The target was a PqqD family protein from Erythrobacteraceae.

Target sequence: MSEVISSRTVPLPAKDVLSTEVSGAAVLMSMDSGKFIELNETGRDIWKLTDGSTSVSQIVDTLQEQYDVAHDHCLAEVVALYRKLHEEGLVEISS

Starting nanobody: QVQLQESGGGLVQPGGSLRLSCAASGTGAGGLAMGWYRQAPGKERELVASIESGIIPKYAESVEGRFTISRDNVKNTLYLQMNSLKPEDTAMYYCRDDESGSWGQGTQVTVSS

The two are predicted to dock like this:
Amino acid sequence: MSEVISSRTVPLPAKDVLSTEVSGAAVLMSMDSGKFIELNETGRDIWKLTDGSTSVSQIVDTLQEQYDVAHDHCLAEVVALYRKLHEEGLVEISS
Amino acid sequence: QVQLQESGGGLVQPGGSLRLSCAASGTGAGGLAMGWYRQAPGKERELVASIESGIIPKYAESVEGRFTISRDNVKNTLYLQMNSLKPEDTAMYYCRDDESGSWGQGTQVTVSS
């Protein structure tokens, strides 16, 4: 079943993903493909909240405490990042 | 429908600087994944720099360290700061919204002594 990512989605790190922090950023790597994504500070913050128990809505609320950003823009950015991470096999989206 | 309007091109001497702007408007102008591309005479259009939500910007090797892509989320505007310009940077520069596949009309950058 394909999933729509929304404010209710609770993302979970995929299995076999390595992550590490480098100079305020994060690097995620899929052990299956060896491909990697480098996250900026915002992406790193989002990844640190990706735990299978925090909804997109809650992540947005947390980011708005740290950043001067409109709610709808922040939501769109978070959803876009998770869409990319899901495409790369780095997160699981299960409704 | 996303509409993109580039500006800021022009004629500049080697070593000079220019800042390109790309104003996004219309339905779907969220700017979730955007980039600057360029096409020199007789060459294929190539990626210069791209920005995606939460991901470190990517740059073509030939511009690394000289160009900086950024986005103003309030103005819905994408920028390309171009420093230390070289004759090899001469090209038509295009803004693209990768989500919608929309292109701007392009802005000419000419670096000539």

Nothing was measured in the laboratory; all structures and effects on binding are computed predictions.

The first mutant combined L32I in CDR1 with I55V in CDR2 (numbered sequentially along the chain). The nanobody's L32 had rested on target A76, E77 and A80, and its I55 on target I37 and L81. The mutant was a comparable predicted binder, so the starting design remained the parent sequence. Of those partners, I32 kept only A76 and V55 only I37, while binder I56 lost target L39. A new hydrogen bond from binder S53 to the backbone of target E77 may have offset the thinner packing.

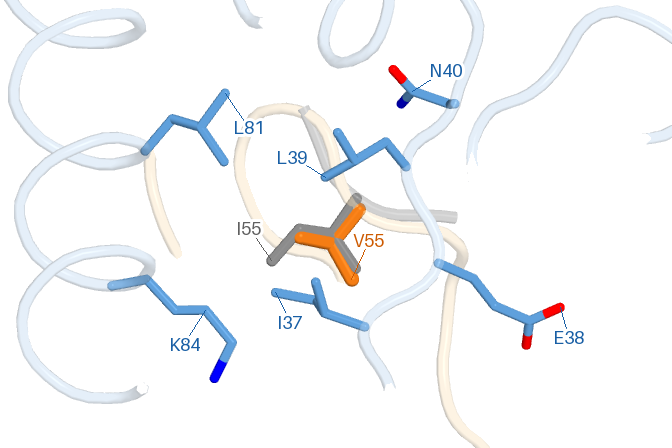
I55V near target I37 and L81, with the old side chain gray, the new one orange and target residues blue. These views use one predicted model apiece and draw its polar contacts as dashes; the text goes by what most predictions agree on, which may be fewer bonds.

Next came G30T in CDR1 and D98E in CDR3. G30 had only grazed target H73, and D98 had no lasting contact. This was a better predicted binder and became the parent sequence. Neither new residue engaged the target steadily, so the contacts did not explain the gain.

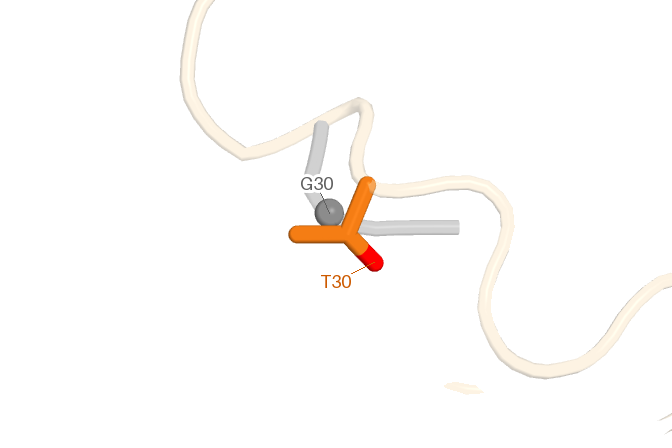
G30T, with no target residue near enough to draw.

G54A and I55F altered neighbors in CDR2. G54 had formed a backbone-to-backbone hydrogen bond with target N40, and I55 now lay against target I37, L81 and K84. The result was a far poorer predicted binder that could not be placed reliably on the target. Both changes added bulk, which may have crowded the loop.

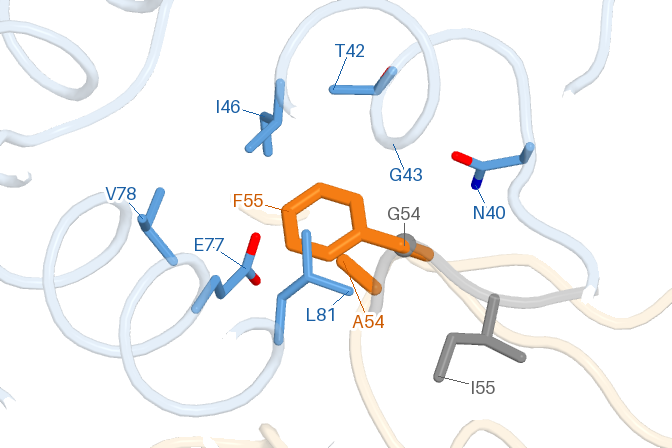
G54A and I55F with target N40, E77 and L81.

G54D was paired with I56L. Beside the bond from G54 to target N40, I56 had hydrogen-bonded to target E38, backbone to backbone, and packed along E38, L39 and N40. The pair made a poorer predicted binder. Both backbone bonds survived and D54 reached target G43 and L81, but its carboxylate sat near target E77, and L56 lost L39. Charge repulsion, reduced packing or both could have been responsible.

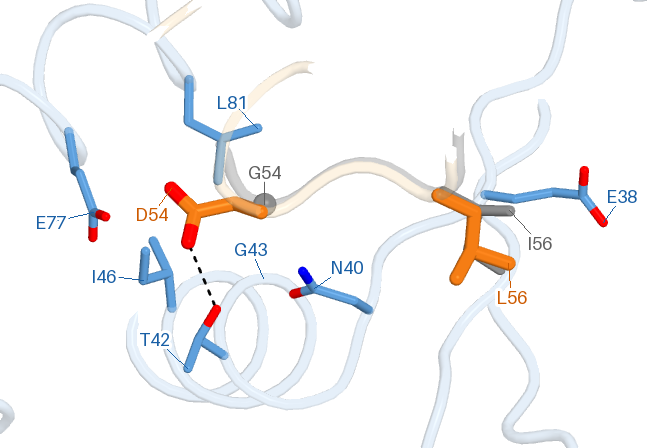
G54D and I56L with target E38, N40, G43 and E77.

S53R and E99D replaced a serine that leaned on target E77 and a CDR3 glutamate that brushed target R83. This mutant was a much poorer predicted binder, with no dependable binding position. Arginine could in principle pair with E77, but it may have been too large for the serine's space.

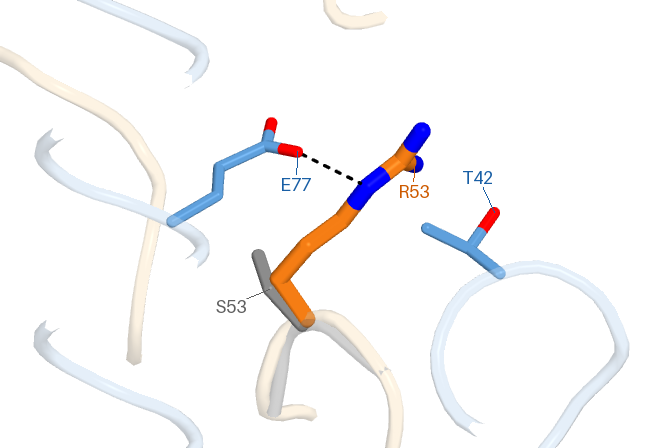
S53R beside target T42 and E77.

In the S53N and I56W mutant, the original residues had touched target E77 and the E38 to N40 stretch, respectively. It proved a far poorer predicted binder, and its placement was uncertain. Either larger side chain could have disturbed the close approach that backbone pairing requires.

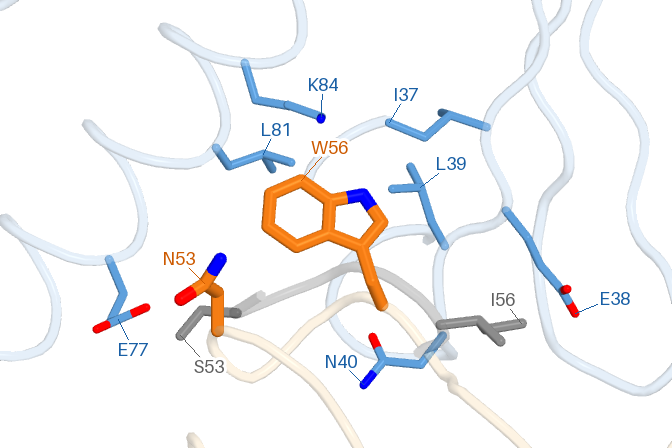
S53N and I56W with target E38, L39, N40 and E77.

S53G and G54S swapped the serine against target E77 with the glycine bonded to target N40. The swap gave a far poorer predicted binder without a trustworthy complex. Glycine can adopt backbone angles that other residues resist, so moving it may have reshaped the loop.

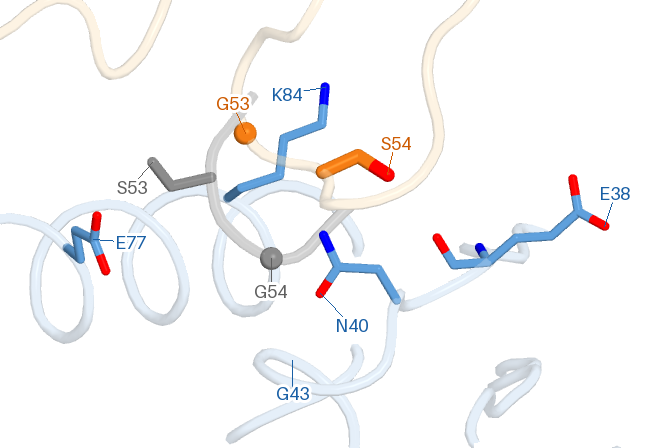
S53G and G54S laid onto the parent's pose, near target N40 and E77.

The same two residues, facing target E77 and N40, then received S53L and G54E. Again the mutant was a much poorer predicted binder with no settled position. Leucine offered no hydroxyl and glutamate could have brought negative charge toward E77, both plausible costs.

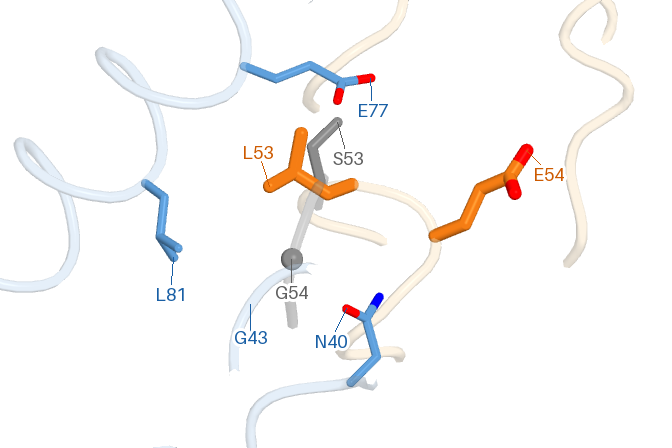
S53L and G54E superimposed on the parent's pose, with target N40, G43 and E77.

L32F was a single change to the leucine lying on the target helix at A76, E77 and A80. It alone produced a far poorer predicted binder, which lacked a reliable pose. Since isoleucine had been tolerated here in the first mutant, the larger, rigid ring probably fitted badly against the helix.

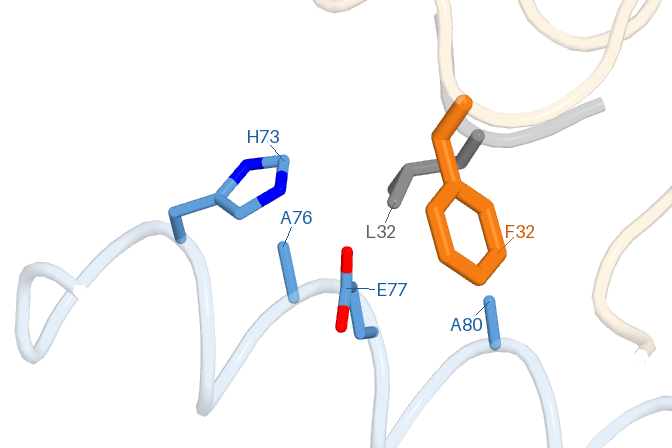
L32F laid onto the parent's pose, beside target A76, E77 and A80.

G54A and I56W changed both residues that paired with the target backbone, at N40 and E38. A far poorer predicted binder resulted, with no convincing complex. Each change had appeared in an earlier unfavorable pair, but neither had been isolated, so crowding at either site remained possible.

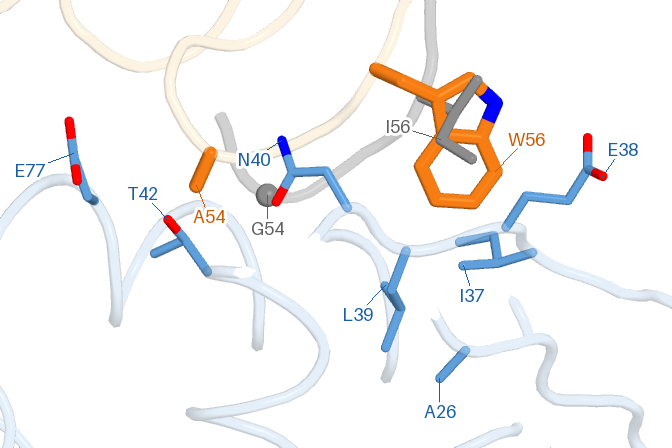
G54A and I56W overlaid on the parent's pose, along target I37 to N40.

E52D shortened a glutamate that lightly touched target K84, while S53N enlarged the serine on target E77. Together they made a much poorer predicted binder whose position was unresolved. A second loss involving S53N hinted at limited room there, although E52D could also have contributed.

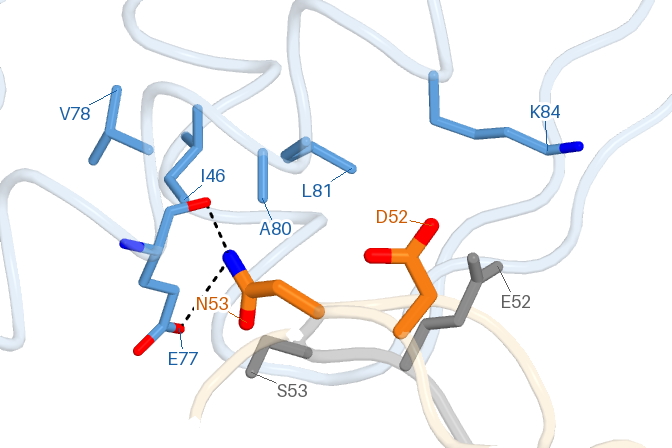
E52D and S53N with target E77, A80 and K84.

G54K and I56L returned to the residues bonded to target N40 and E38. This mutant was a far poorer predicted binder and could not be confidently positioned. I56L had retained a pose alongside G54D, which suggested that lysine was the more disruptive partner in this combination.

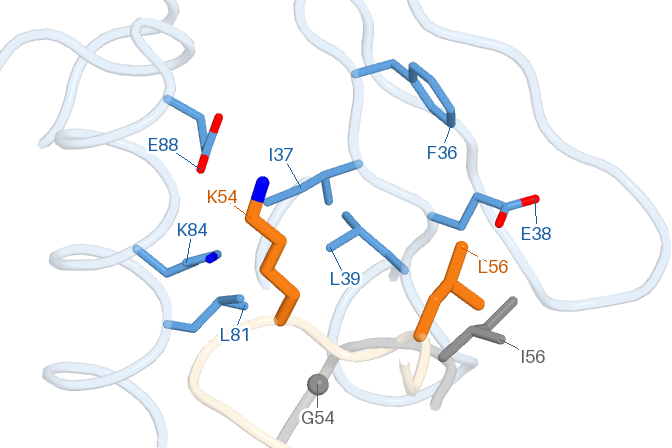
G54K and I56L laid onto the parent's pose, with target I37, E38 and L39.

I55F was then made alone, at the isoleucine nestled among target I37, L81 and K84. It was a far poorer predicted binder, again without a credible pose. This largely hydrophobic patch apparently could not accommodate the ring, which may also have accounted for the earlier result with G54A.

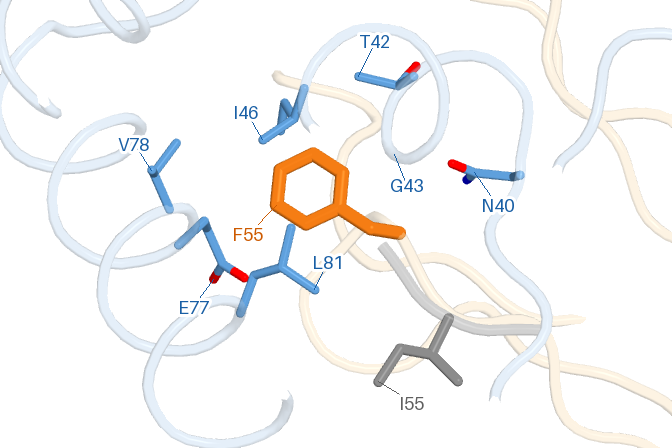
I55F with target N40, E77 and L81.

G31L and I55L introduced two leucines. G31 had made no steady contact, whereas I55 had packed against target I37, L81 and K84. The mutant was a better predicted binder, and both changes entered the parent sequence. L55 kept I37 and K84, lost L81 and gained a backbone hydrogen bond to target N40, while binder S53 gained a hydrogen bond to target E77. Leucine's different branching may have let CDR2 settle more favorably. L31 had no lasting contact, though an effect on CDR1 shape could not be excluded.

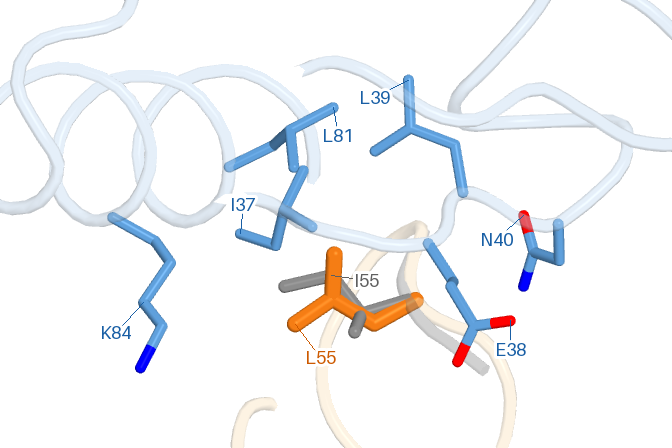
I55L among target I37, N40, L81 and K84.

G54R changed only the glycine bonded to target N40. The outcome was a poorer predicted binder. R54 kept that bond, packed against target T42, G43 and L81, and formed a salt bridge with target E77, while binder E52 gained packing on target K84. However, binder L55 lost its backbone bond to N40. The loop geometry allowed by glycine seemed to matter more than the added contacts.

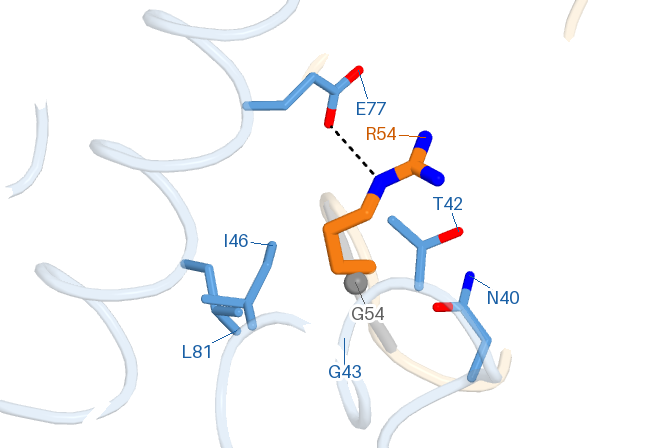
G54R with target N40, T42, G43, E77 and L81.

E52S and G54N replaced a glutamate that by now formed a salt bridge with target K84, along with the glycine at target N40. This was a much poorer predicted binder, with no reliable placement. Loss of the charge pair, loss of glycine's flexibility or both may have been the cause.

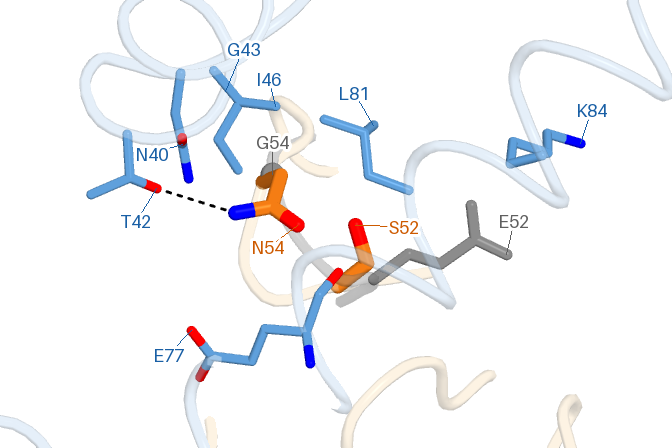
E52S and G54N with target N40, E77 and K84.

T30Y changed the CDR1 threonine that only skimmed target H73. It yielded a better predicted binder, which became the parent sequence. Y30 lay across target D72, H73 and A76 and made a backbone hydrogen bond to H73, although the binder's framework N73 lost its own hydrogen bond to that histidine. The broad ring probably helped by covering helix surface that glycine and threonine could not reach.

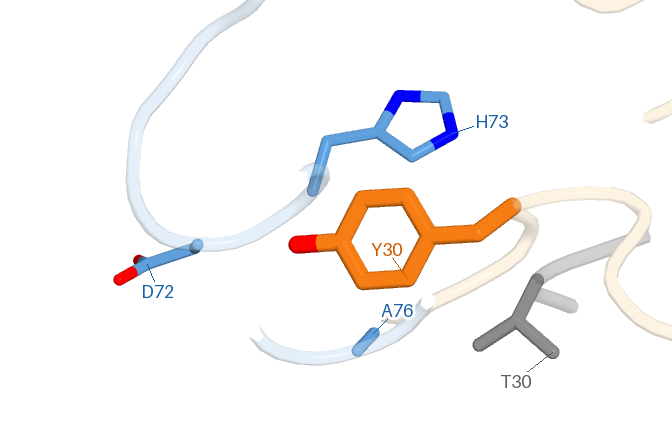
T30Y beside target D72, H73 and A76.

L55R and I56H put polar side chains into CDR2. In this parent sequence, L55 had touched target I37, L81 and K84 and bonded to N40, while I56 had paired with target E38 and packed along E38 to N40. The mutant was a far poorer predicted binder with no dependable pose. Placing a charge near K84 and giving up aliphatic packing were both likely penalties.

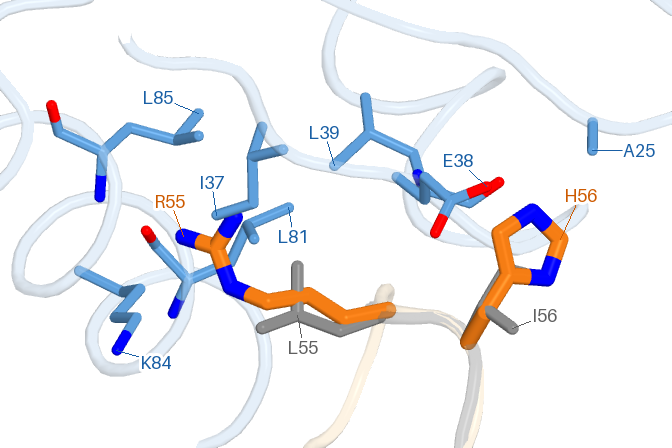
L55R and I56H overlaid on the parent's pose, near target I37, E38, L81 and K84.

The best design overall was the T30Y mutant, a far better predicted binder than the starting nanobody, with a confidently modelled interface. Relative to the start, it carried G30Y, G31L, I55L and D98E.

Final sequence: QVQLQESGGGLVQPGGSLRLSCAASGTGAYLLAMGWYRQAPGKERELVASIESGLIPKYAESVEGRFTISRDNVKNTLYLQMNSLKPEDTAMYYCRDEESGSWGQGTQVTVSS

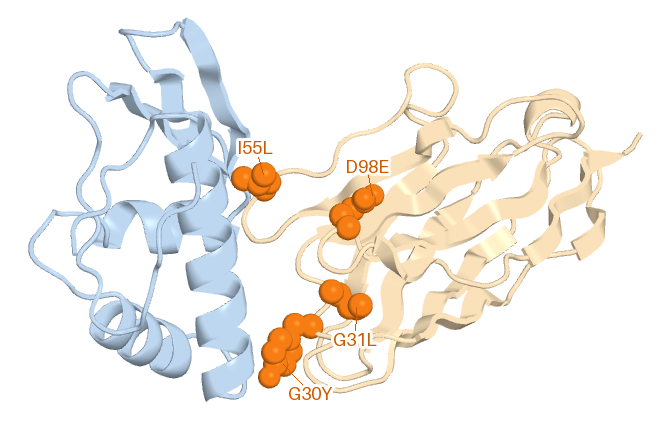
The final complex, with the target pale blue, the binder pale orange and side chains that differ from the start as orange spheres.

The predictions favored a binder whose CDR2 backbone paired with target E38 and N40. That loop did best with serine at 53 to hydrogen-bond to target E77, glycine at 54, leucine at 55 against target I37, L81 and K84, and isoleucine at 56 along target E38 to N40. In CDR1, tyrosine at 30 and leucine at 32 covered the target helix from D72 to A80. Salt bridges joined binder E52, R71 and E99 to target K84, E77 and R83, respectively, though none was tested alone. The contributions of binder L31 and E98 remained unexplained.

The clearest things to avoid were phenylalanine at binder position 32 or 55 and replacement of G54, even by a residue that added contacts. Every mutant that altered E52, S53 or I56 was also a poorer predicted binder, although each carried a second change. Overall, the predictions favored keeping CDR2 compact and adding aromatic bulk at position 30.